# Fitting a minibinder to a DUF2313 protein

The surface to be covered is a set of beta strands and their adjoining loops on a DUF2313 domain-containing protein from Paenibacillus. A 75-residue minibinder lies against it, chiefly through an N-terminal loop and two helices.

Target sequence: MSWSEFREIPNEYNEEVQQIDGQLLKLVAARKNITGAVQYQPPQDTIDQWVKLLDMKEEDIRYVLRSVQPMPQRHYFPREPLQLTGVVPIMKKTIKDSCEYIITHSMQYEGESLVYVEIQYKGNEAERIQLVPHLALEVLSGQRHMTMRHGSRGGGGETQLSFRVVPALPFSLENVQFSLIPSIPELEYKVEEVTLDKQVDFD

Starting binder: SQPVIRLDPDLSDESAEAKVKRITKAMVDFYKEEDPENYEYYTQDFVFNLLDDYIEQGVDFDEDFFDELFEIIRQ

Folding the sequences together gives this model.
Amino acid sequence: MSWSEFREIPNEYNEEVQQIDGQLLKLVAARKNITGAVQYQPPQDTIDQWVKLLDMKEEDIRYVLRSVQPMPQRHYFPREPLQLTGVVPIMKKTIKDSCEYIITHSMQYEGESLVYVEIQYKGNEAERIQLVPHLALEVLSGQRHMTMRHGSRGGGGETQLSFRVVPALPFSLENVQFSLIPSIPELEYKVEEVTLDKQVDFD
Amino acid sequence: SQPVIRLDPDLSDESAEAKVKRITKAMVDFYKEEDPENYEYYTQDFVFNLLDDYIEQGVDFDEDFFDELFEIIRQ
């Protein structure tokens, strides 16, 4: 078998898939009407039942549910830069699968925060590793926050992520819990890759 | 036990340079306590993010300021 025998893969989108997608979008709209701007998370027992009933991985279920959560309204037009109202030093660390995850600090603004996460590969020959962070931030602080990947940079076995968090973090972290959860993949050049797409909880 | 750095929106006449130095020193002290082997790395990363924020707001910093700032970081 040779490479020249591979066929071009056509777009297989058809009427049957379209009907399913239409029903899905109608349900998303109905959910939005029920929840309004409030974010709801199912209890773990409900997720476990769905894993069994639907034959879906928990991470896929959570990914879908995150994608349909209400987002804070964004202005369609450009806005003036937000003014910094403070800084929250964090330095929460955890280790999973040869990577160290560090939430370093938050830049606080009126109505939102930028939260920074450092990820470092702690295995051998780290400078030859490219980390591929398929991760989003989850924040619980007595209320729910919407989060969005703001930026990333990396190389040599480390990656720095930033996330917008709306509404802003409280300045006291006493009741704040952070997790990194799986998210939609981003395009990156592949060298030697370690994919980071598992849930990581911080104490 | 974590320190909090608030910037009152109606602070008196503290300049952007004074704010950056004050915030940077507080973060140096925090990072030195949390990770004395790597505090310079975390402080530099923080400071770049802070400076980008002020530069986006149109603040100009001169070369003398940067020299002073990096001396604070390297304490």
């Amino acid at each position: 078998m040779s490479w020249s025998e591979f066929r071009e893969i056509p777009n297989e989108y058809n009427e049957e898939v379209q009907q399913i997608d239409g029903q899905l979008l109608k349900l998303v709209a109905a959910r939005k009407n029920i929840t309004g701007a409030v974010q709801y998370q199912p209890p773990q027992d409900t997720i476990d039942q769905w894993v069994k009933l639907l034959d879906m991985k928990e991470e896929d279920i959570r990914y879908v549910l995150r994608s349909v959560q209400p987002m804070p309204q964004r202005h369609y037009f450009p806005r003036e830069p937000l003014q910094l109202t403070g800084v929250v030093p964090i330095m929460k660390k955890t280790i999973k699968d040869s990577c160290e995850y560090i939430i370093t600090h938050s830049m606080q603004y009126e109505g939102e925060s930028l939260v920074y996460v450092e990820i470092q590969y702690k295995g051998n020959e780290a400078e030859r590793i490219q980390l591929v962070p398929h991760l989003a931030l989850e924040v619980l602080s007595g209320q729910r926050h919407m989060t969005m990947r703001h930026g990333s940079r990396g190389g040599g076995g480390e990656t720095q992520l930033s996330f917008r968090v709306v509404p802003a973090l409280p300045f006291s972290l006493e009741n704040v819990q952070f997790s990194l959860i799986p998210s939609i993949p981003e395009l990156e050049y592949k060298v030697e890759e370690v994919t980071l797409d598992k849930q990581v909880d911080f104490d | 036990s974590q320190p909090v750095i608030r910037l009152d929106p109606d602070l008196s006449d503290e300049s952007a340079e004074a704010k950056v130095k004050r915030i940077t020193k507080a973060m140096v002290d925090f990072y030195k306590e949390e990770d004395p082997e790597n505090y310079e790395y975390y402080t530099q990363d923080f400071v770049f993010n802070l400076l980008d924020d002020y530069i986006e707001q149109g603040v100009d910093f001169d070369e003398d300021f940067f020299d002073e700032l990096f001396e604070i970081i390297r304490q």

All structures and changes in binding described here come from computation, not experiment. Each round mutates the running best and is compared with it. Mutations always refer to the binder.

## Round 1

Problem: What follows from Q2S and I5M in the N-terminal loop, with Y31F and E34G in helix 1?

Solution: The modelled interface deteriorates, so the starting design stays. Binder Q2 hydrogen-bonds to the backbone of target I90, whereas the shorter serine only grazes target P89. Glycine at 34 gives up most of the contact with target M91 and may loosen the helix. M5 preserves the contacts with target V87, and F31 adds target T104 to its M91 contact. The losses at 2 and 34 are plausible causes, but neither is isolated.

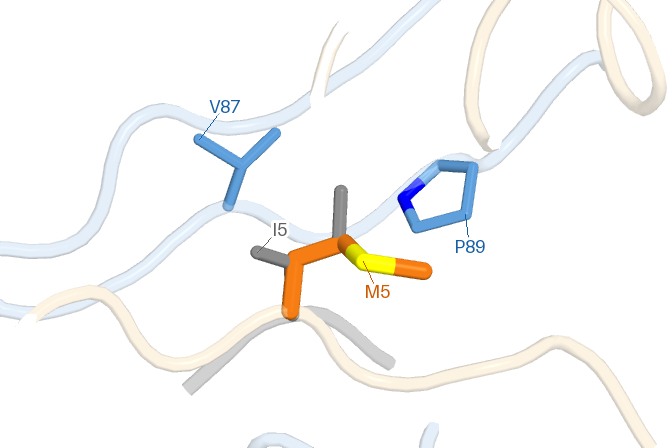
I5M beside target V87 and P89, with the old side chain gray, the new one orange and target residues blue. Only one of the repeated predictions is pictured each time, with dashes for its possible hydrogen bonds; a bond that most other predictions lack is treated as absent in the text.

## Round 2

Problem: How does Q2I fare alone in the N-terminal loop?

Solution: It makes the modelled interface deteriorate and is dropped. Isoleucine rests against target P89, but its hydrocarbon side chain cannot replace glutamine's hydrogen bond to the target I90 backbone. This suggests that a polar group able to reach the backbone is worth more here than nonpolar contact.

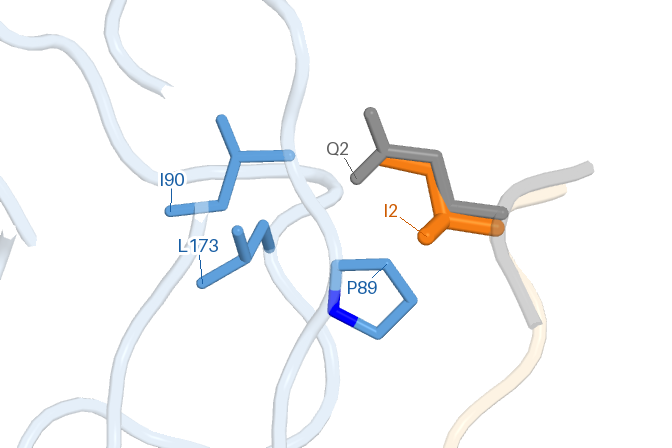
Q2I near target P89, I90 and L173.

## Round 3

Problem: Further along that loop, what does L7V do?

Solution: The modelled interface improves, and this becomes the running best. Like leucine, valine lies against target L84 and T85 and shares a backbone hydrogen bond with T85. Binder I5 also gains contact with target P89. Valine's compact, beta-branched side chain suits an extended backbone, so it may help the loop settle along the target strand.

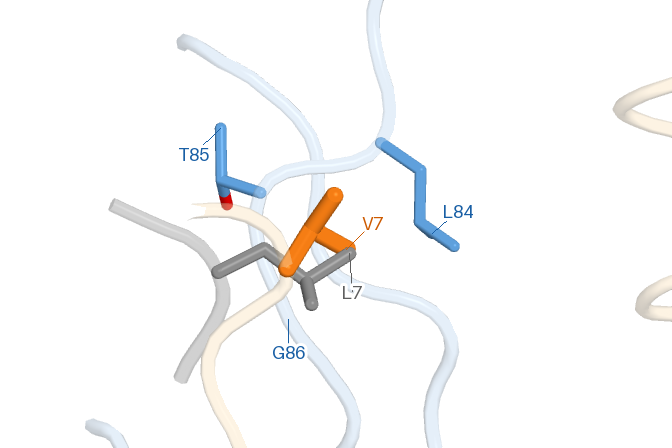
L7V with target L84, T85 and G86.

## Round 4

Problem: What is the effect of Q57T in helix 2?

Solution: Here the modelled interface deteriorates, and Q57 is retained. Glutamine brushes target L82, Q83 and L84, while threonine only skims target P81. Such faint contacts explain little, though threonine's shorter reach and weaker preference for helices could matter.

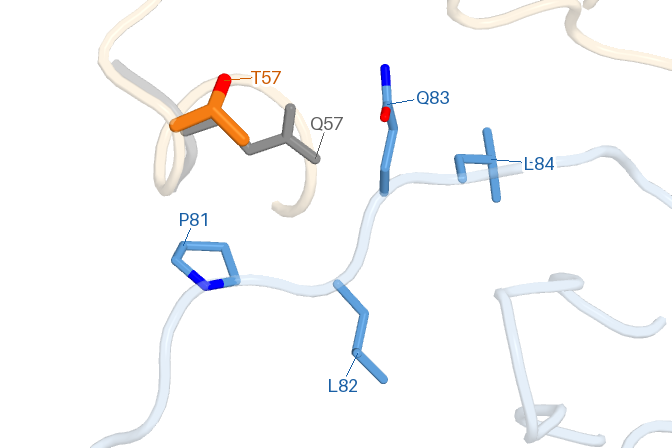
Q57T near target P81, L82, Q83 and L84.

## Round 5

Problem: What happens when R6I in the loop joins Y41K, Y42F and N49Q in helix 2?

Solution: The modelled interface is essentially unchanged, and the running best stands. K41 replaces tyrosine's hydrogen bonds to target E118 and E158 with salt bridges. Q49 keeps asparagine's contacts with target H105 and Y116 and adds a hydrogen bond to target Q160. I6 still meets target F171, and F42 still covers target M91, I102 and T104.

However, binder D45 loses its salt bridge to target R153, and binder P3 and I5 leave target P89. Gains and losses may cancel.

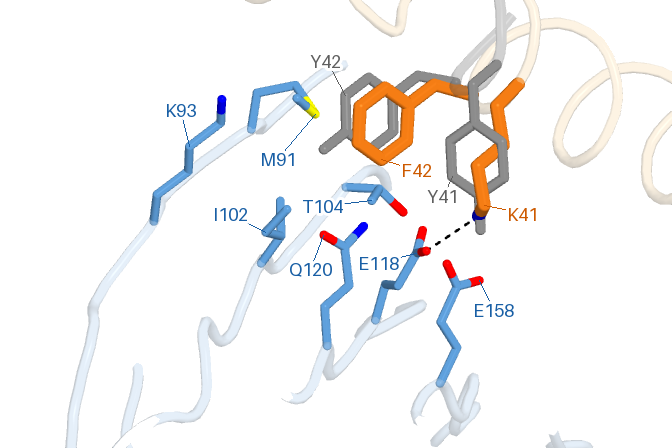
Y42F and Y41K with target M91, I102, T104, E118 and E158.

## Round 6

Problem: How does the binder respond to E34R in helix 1 plus F46W, N49H and L50M in helix 2?

Solution: The modelled interface deteriorates sharply, and the set is discarded. The variant cannot be placed reliably, so its contacts are unknown. In the running best, binder F46 sits against target V87, H105 and M107, with binder L50 also on M107 and N49 bonded to H105. Tryptophan may crowd this cluster, and arginine at 34 may be repelled by target K93, but the individual effects cannot be separated.

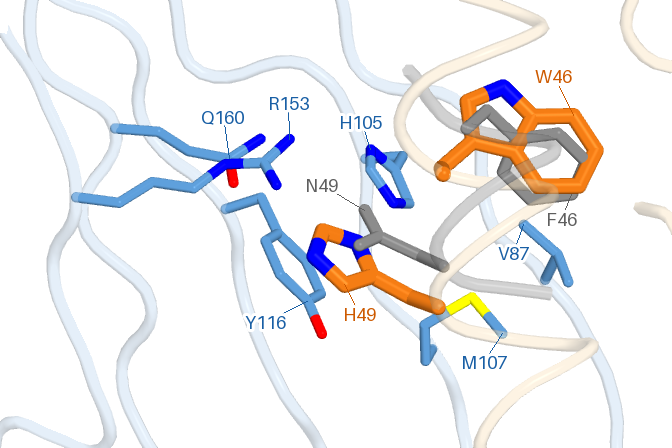
N49H and F46W with target V87, H105, M107 and Y116.

## Round 7

Problem: What comes of shortening an acidic side chain in helix 1 with E34D?

Solution: The modelled interface deteriorates, and the mutation is left behind. Aspartate keeps the contact with target M91 and even gains a salt bridge to target K93, while binder P3 loses target P89. Aspartate is less comfortable in a helix than glutamate, which may offset the attraction. A new salt bridge does not guarantee a better design.

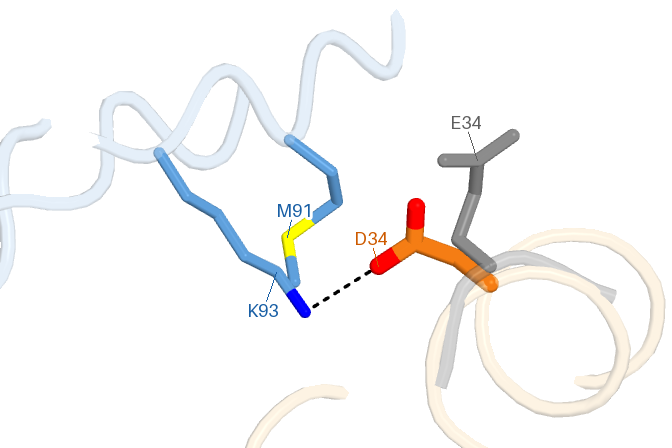
E34D beside target M91 and K93.

## Round 8

Problem: What results from V7F in the loop, F30L in helix 1, and D45P and E56D in helix 2?

Solution: A large deterioration of the modelled interface rules this set out. No dependable binding arrangement emerges. Proline at 45 removes the carboxylate that engages target R153 and Q160, and probably distorts the helix. Phenylalanine may be too bulky beside target L84 and T85, while leucine may cover less of target P89, I90 and M91. Binder E56 has no lasting target contact to lose. Which mutation matters most is unresolved.

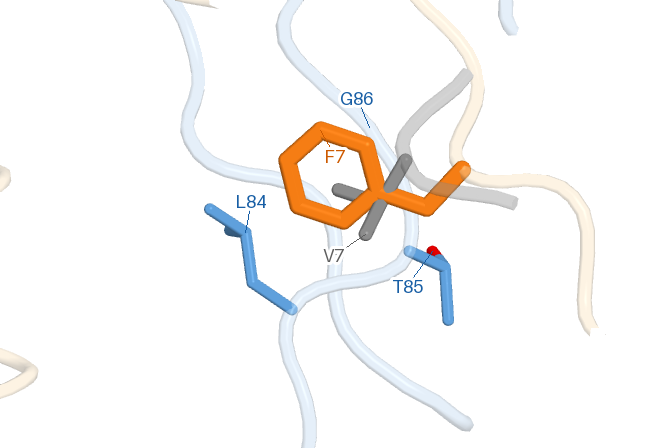
V7F near target L84, T85 and G86.

## Round 9

Problem: How do Q2N and P3E in the loop perform with E34Q and N49Q in the helices?

Solution: Together they improve the modelled interface, and all are carried forward. In the design being mutated, binder Q2 hydrogen-bonds to the backbone of target P89. N2 bonds to the backbones of both P89 and I90 and also leans on P89, which E3 hardly reaches now that the proline is gone. Q34 maintains contact with target M91, and Q49 with target H105 and Y116. The richer bonding at position 2 is an appealing explanation, though untested alone.

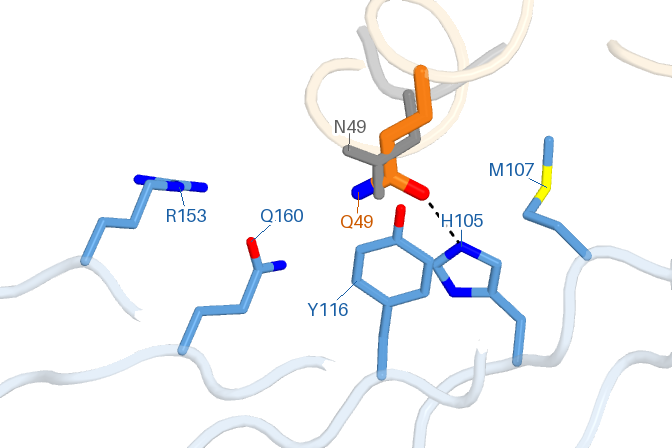
N49Q with target H105, Y116 and Q160.

## Round 10

Problem: What do V4P and P9K in the loop, with Y42F and D53S in helix 2, bring?

Solution: The modelled interface improves, giving a new running best. P4 keeps the contact with target F171, and K9 makes no steady target contact. F42, lacking tyrosine's hydroxyl, touches target I102 as well as M91 and T104. S53 preserves the hydrogen bond and packing with target Y109, so that bond needs no charge.

Elsewhere, binder D8 gains a backbone hydrogen bond and packing with target T85, and binder Y54 meets target L84, although binder N2 loses its bond to target I90. Moving the prolines may let the loop pair further along the strand, but credit belongs to the whole set.

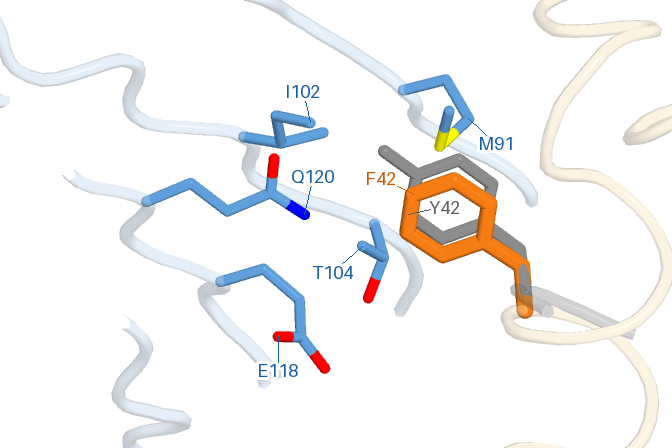
Y42F with target M91, I102 and T104.

## Round 11

Problem: What is the outcome of E3A and I5T in the loop, with F46P and Y54G in helix 2?

Solution: The modelled interface deteriorates severely, and none is kept. The binder's position becomes too uncertain to assign contacts. The mutations remove the aromatic rings that meet target V87, H105, M107 and L84, and put helix-disrupting residues in their place. Threonine also offers less nonpolar surface to target P89, which E3 only grazes. Damage to helix 2 is a likely, unproven cause.

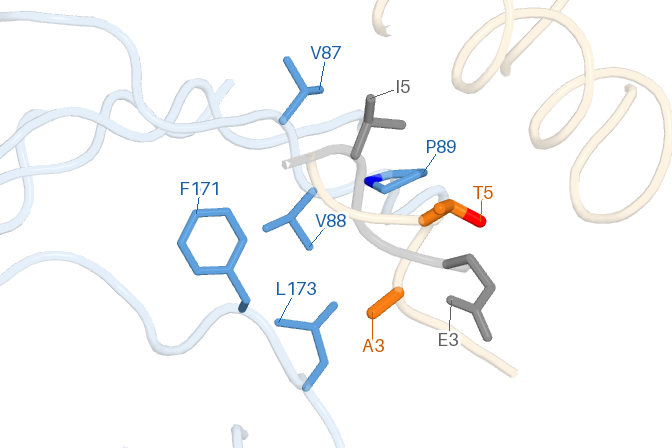
I5T and E3A, with the variant laid onto the earlier design's pose, near target V87, P89 and F171.

## Round 12

Problem: What if R6Y is combined with the reversions P4V, V7L and Q49N?

Solution: The modelled interface deteriorates, leaving the running best in place. V4 and Y6 still touch target F171, and N49 retains target H105 and Y116. L7 adds contact with target G86, and binder Y41 gains a hydrogen bond to target E158, while binder S53 stops packing against target Y109. These contacts do not clearly explain the decline, but it agrees with the preference for valine in round 3.

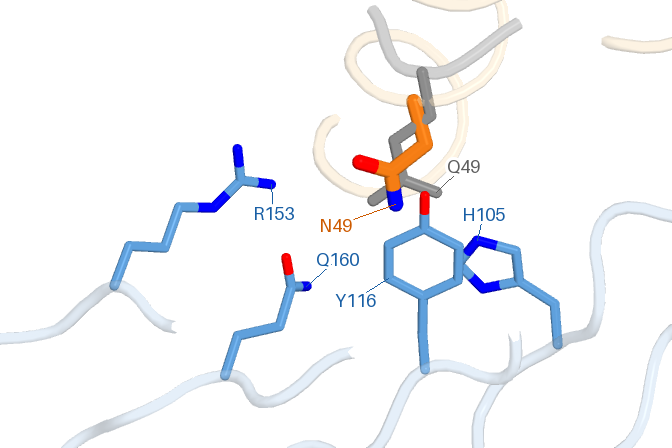
Q49N near target H105, Y116 and Q160.

## Round 13

Problem: How do F30L in helix 1, D35E in the following loop, and F42N and Y54P in helix 2 fare?

Solution: They are rejected, as the modelled interface deteriorates greatly. L30 loses target I90. N42 abandons target M91, I102 and T104 and merely brushes target E118. E35 keeps the salt bridge to target K93 and reaches I102, but approaches the like-charged target E100. P54 contacts target P81 and the L84 backbone, yet may disturb its helix.

Despite some new contacts elsewhere, the binder's N-terminal loop also loses hydrogen bonds to target P89 and T85. Weakened aromatic packing around M91 probably contributes.

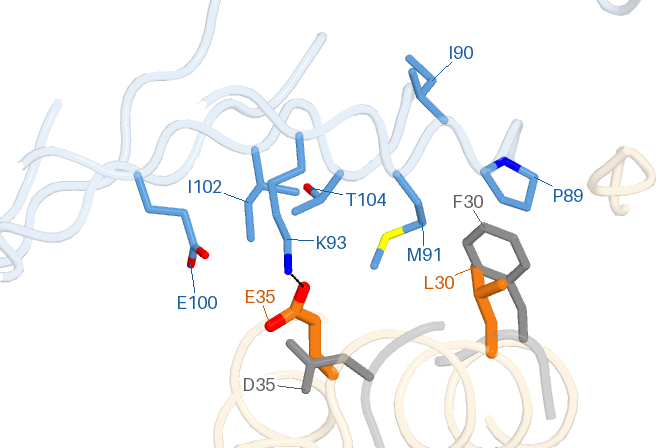
F30L and D35E with target P89, I90, M91, K93 and E100.

## Round 14

Problem: What follows from I5V and V7G in the loop, with Y41Q and D45Y in helix 2?

Solution: The modelled interface deteriorates steeply, so the running best holds. V5 and G7 keep their backbone hydrogen bonds to target V87 and T85, but lose side-chain packing with target P89, L84 and T85. Q41 lets go of target E118. Y45 still bonds to target Q160 and removes a like-charge encounter with E118, but forfeits the salt bridge to target R153. Backbone pairing apparently cannot make up for these combined losses.

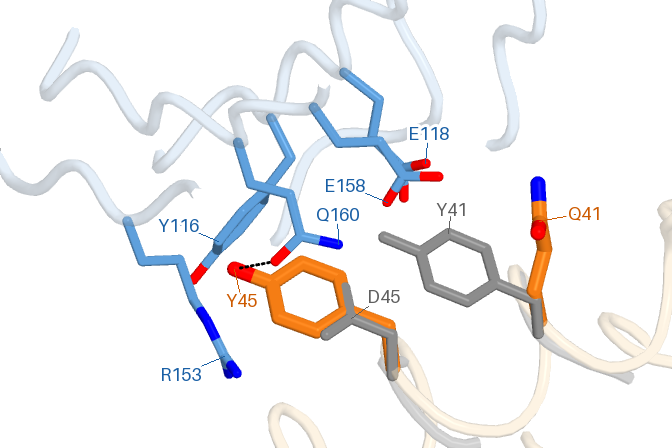
D45Y and Y41Q with target E118, R153 and Q160.

## Round 15

Problem: What do P4V and R6W in the loop do alongside F42M and Q57M in helix 2?

Solution: Again the modelled interface deteriorates, and the set is dropped. V4 and W6 remain against target F171. M42 holds target M91 and T104 but misses I102. M57 touches target Q83, giving up the hydrogen bond that glutamine now makes to the target L82 backbone. Binder D8 also loses target T85, and binder I23 loses target V87. The cost may be spread across these sites.

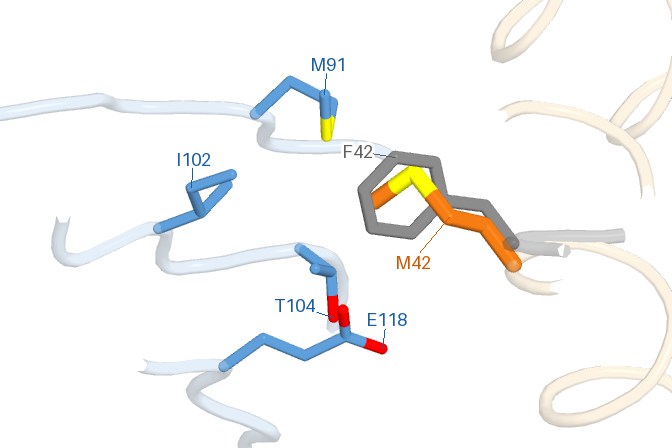
F42M with target M91, I102 and T104.

## Round 16

Problem: How does V7H compare with the running best?

Solution: With histidine the modelled interface deteriorates, so valine stays. H7 keeps the contacts with target L84 and T85 and adds a hydrogen bond to the L84 backbone. Yet binder I5 loses target P89, and binder S53 no longer packs against target Y109. As with leucine, the larger side chain may shift the binder enough to cost contacts elsewhere.

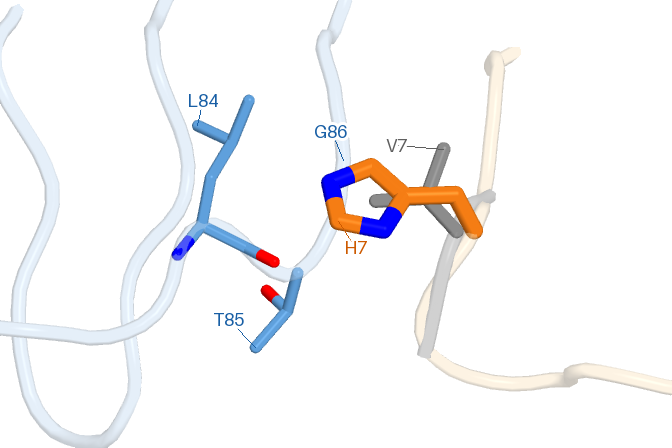
V7H beside target L84, T85 and G86.

## The final design

The overall best comes from round 10 and carries Q2N, P3E, V4P, L7V, P9K, E34Q, Y42F, N49Q and D53S. Its modelled interface is greatly improved over the start and is predicted with confidence.

Final binder: SNEPIRVDKDLSDESAEAKVKRITKAMVDFYKEQDPENYEYFTQDFVFQLLDSYIEQGVDFDEDFFDELFEIIRQ

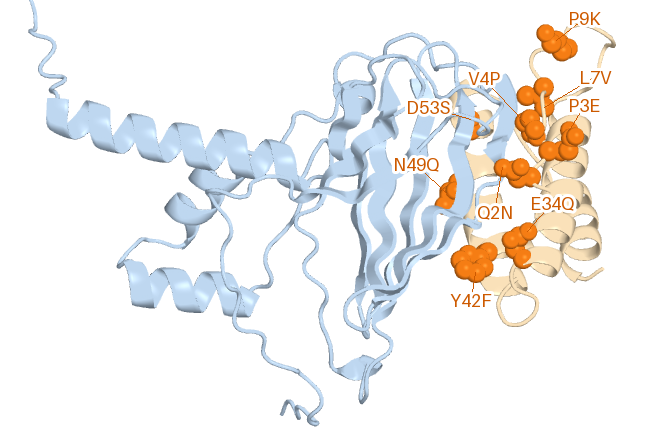
The final complex, with the target pale blue, the binder pale orange and side chains that differ from the start as orange spheres.

## What this target wants

The predictions favor an extended loop whose backbone, at binder positions 5, 7 and 8, pairs with target V87 and T85. Single mutations support compact valine at 7 over leucine or histidine, and an amide at 2 over isoleucine. Isoleucine at 5 supplies packing against target P89, while positions 4 and 6 meet target F171 with varied side chains.

On the helices, where the evidence comes mostly from grouped mutations, the predictions favor phenylalanine at 30, 42 and 46, over the target patch formed by V87, P89, M91, I102 and M107, supported by binder M27, Y31, L50 and Y54. Polar residues complete the fit: binder D35 with target K93, Y41 with E118, D45 with R153, Q49 with H105, S53 with Y109, and Q57 with the L82 backbone.

The predictions argue against proline or glycine at helical contact positions, replacing the central phenylalanines, and shortening 34 to aspartate or 57 to threonine. An added salt bridge or hydrogen bond is expected to help only if the rest of the fit survives.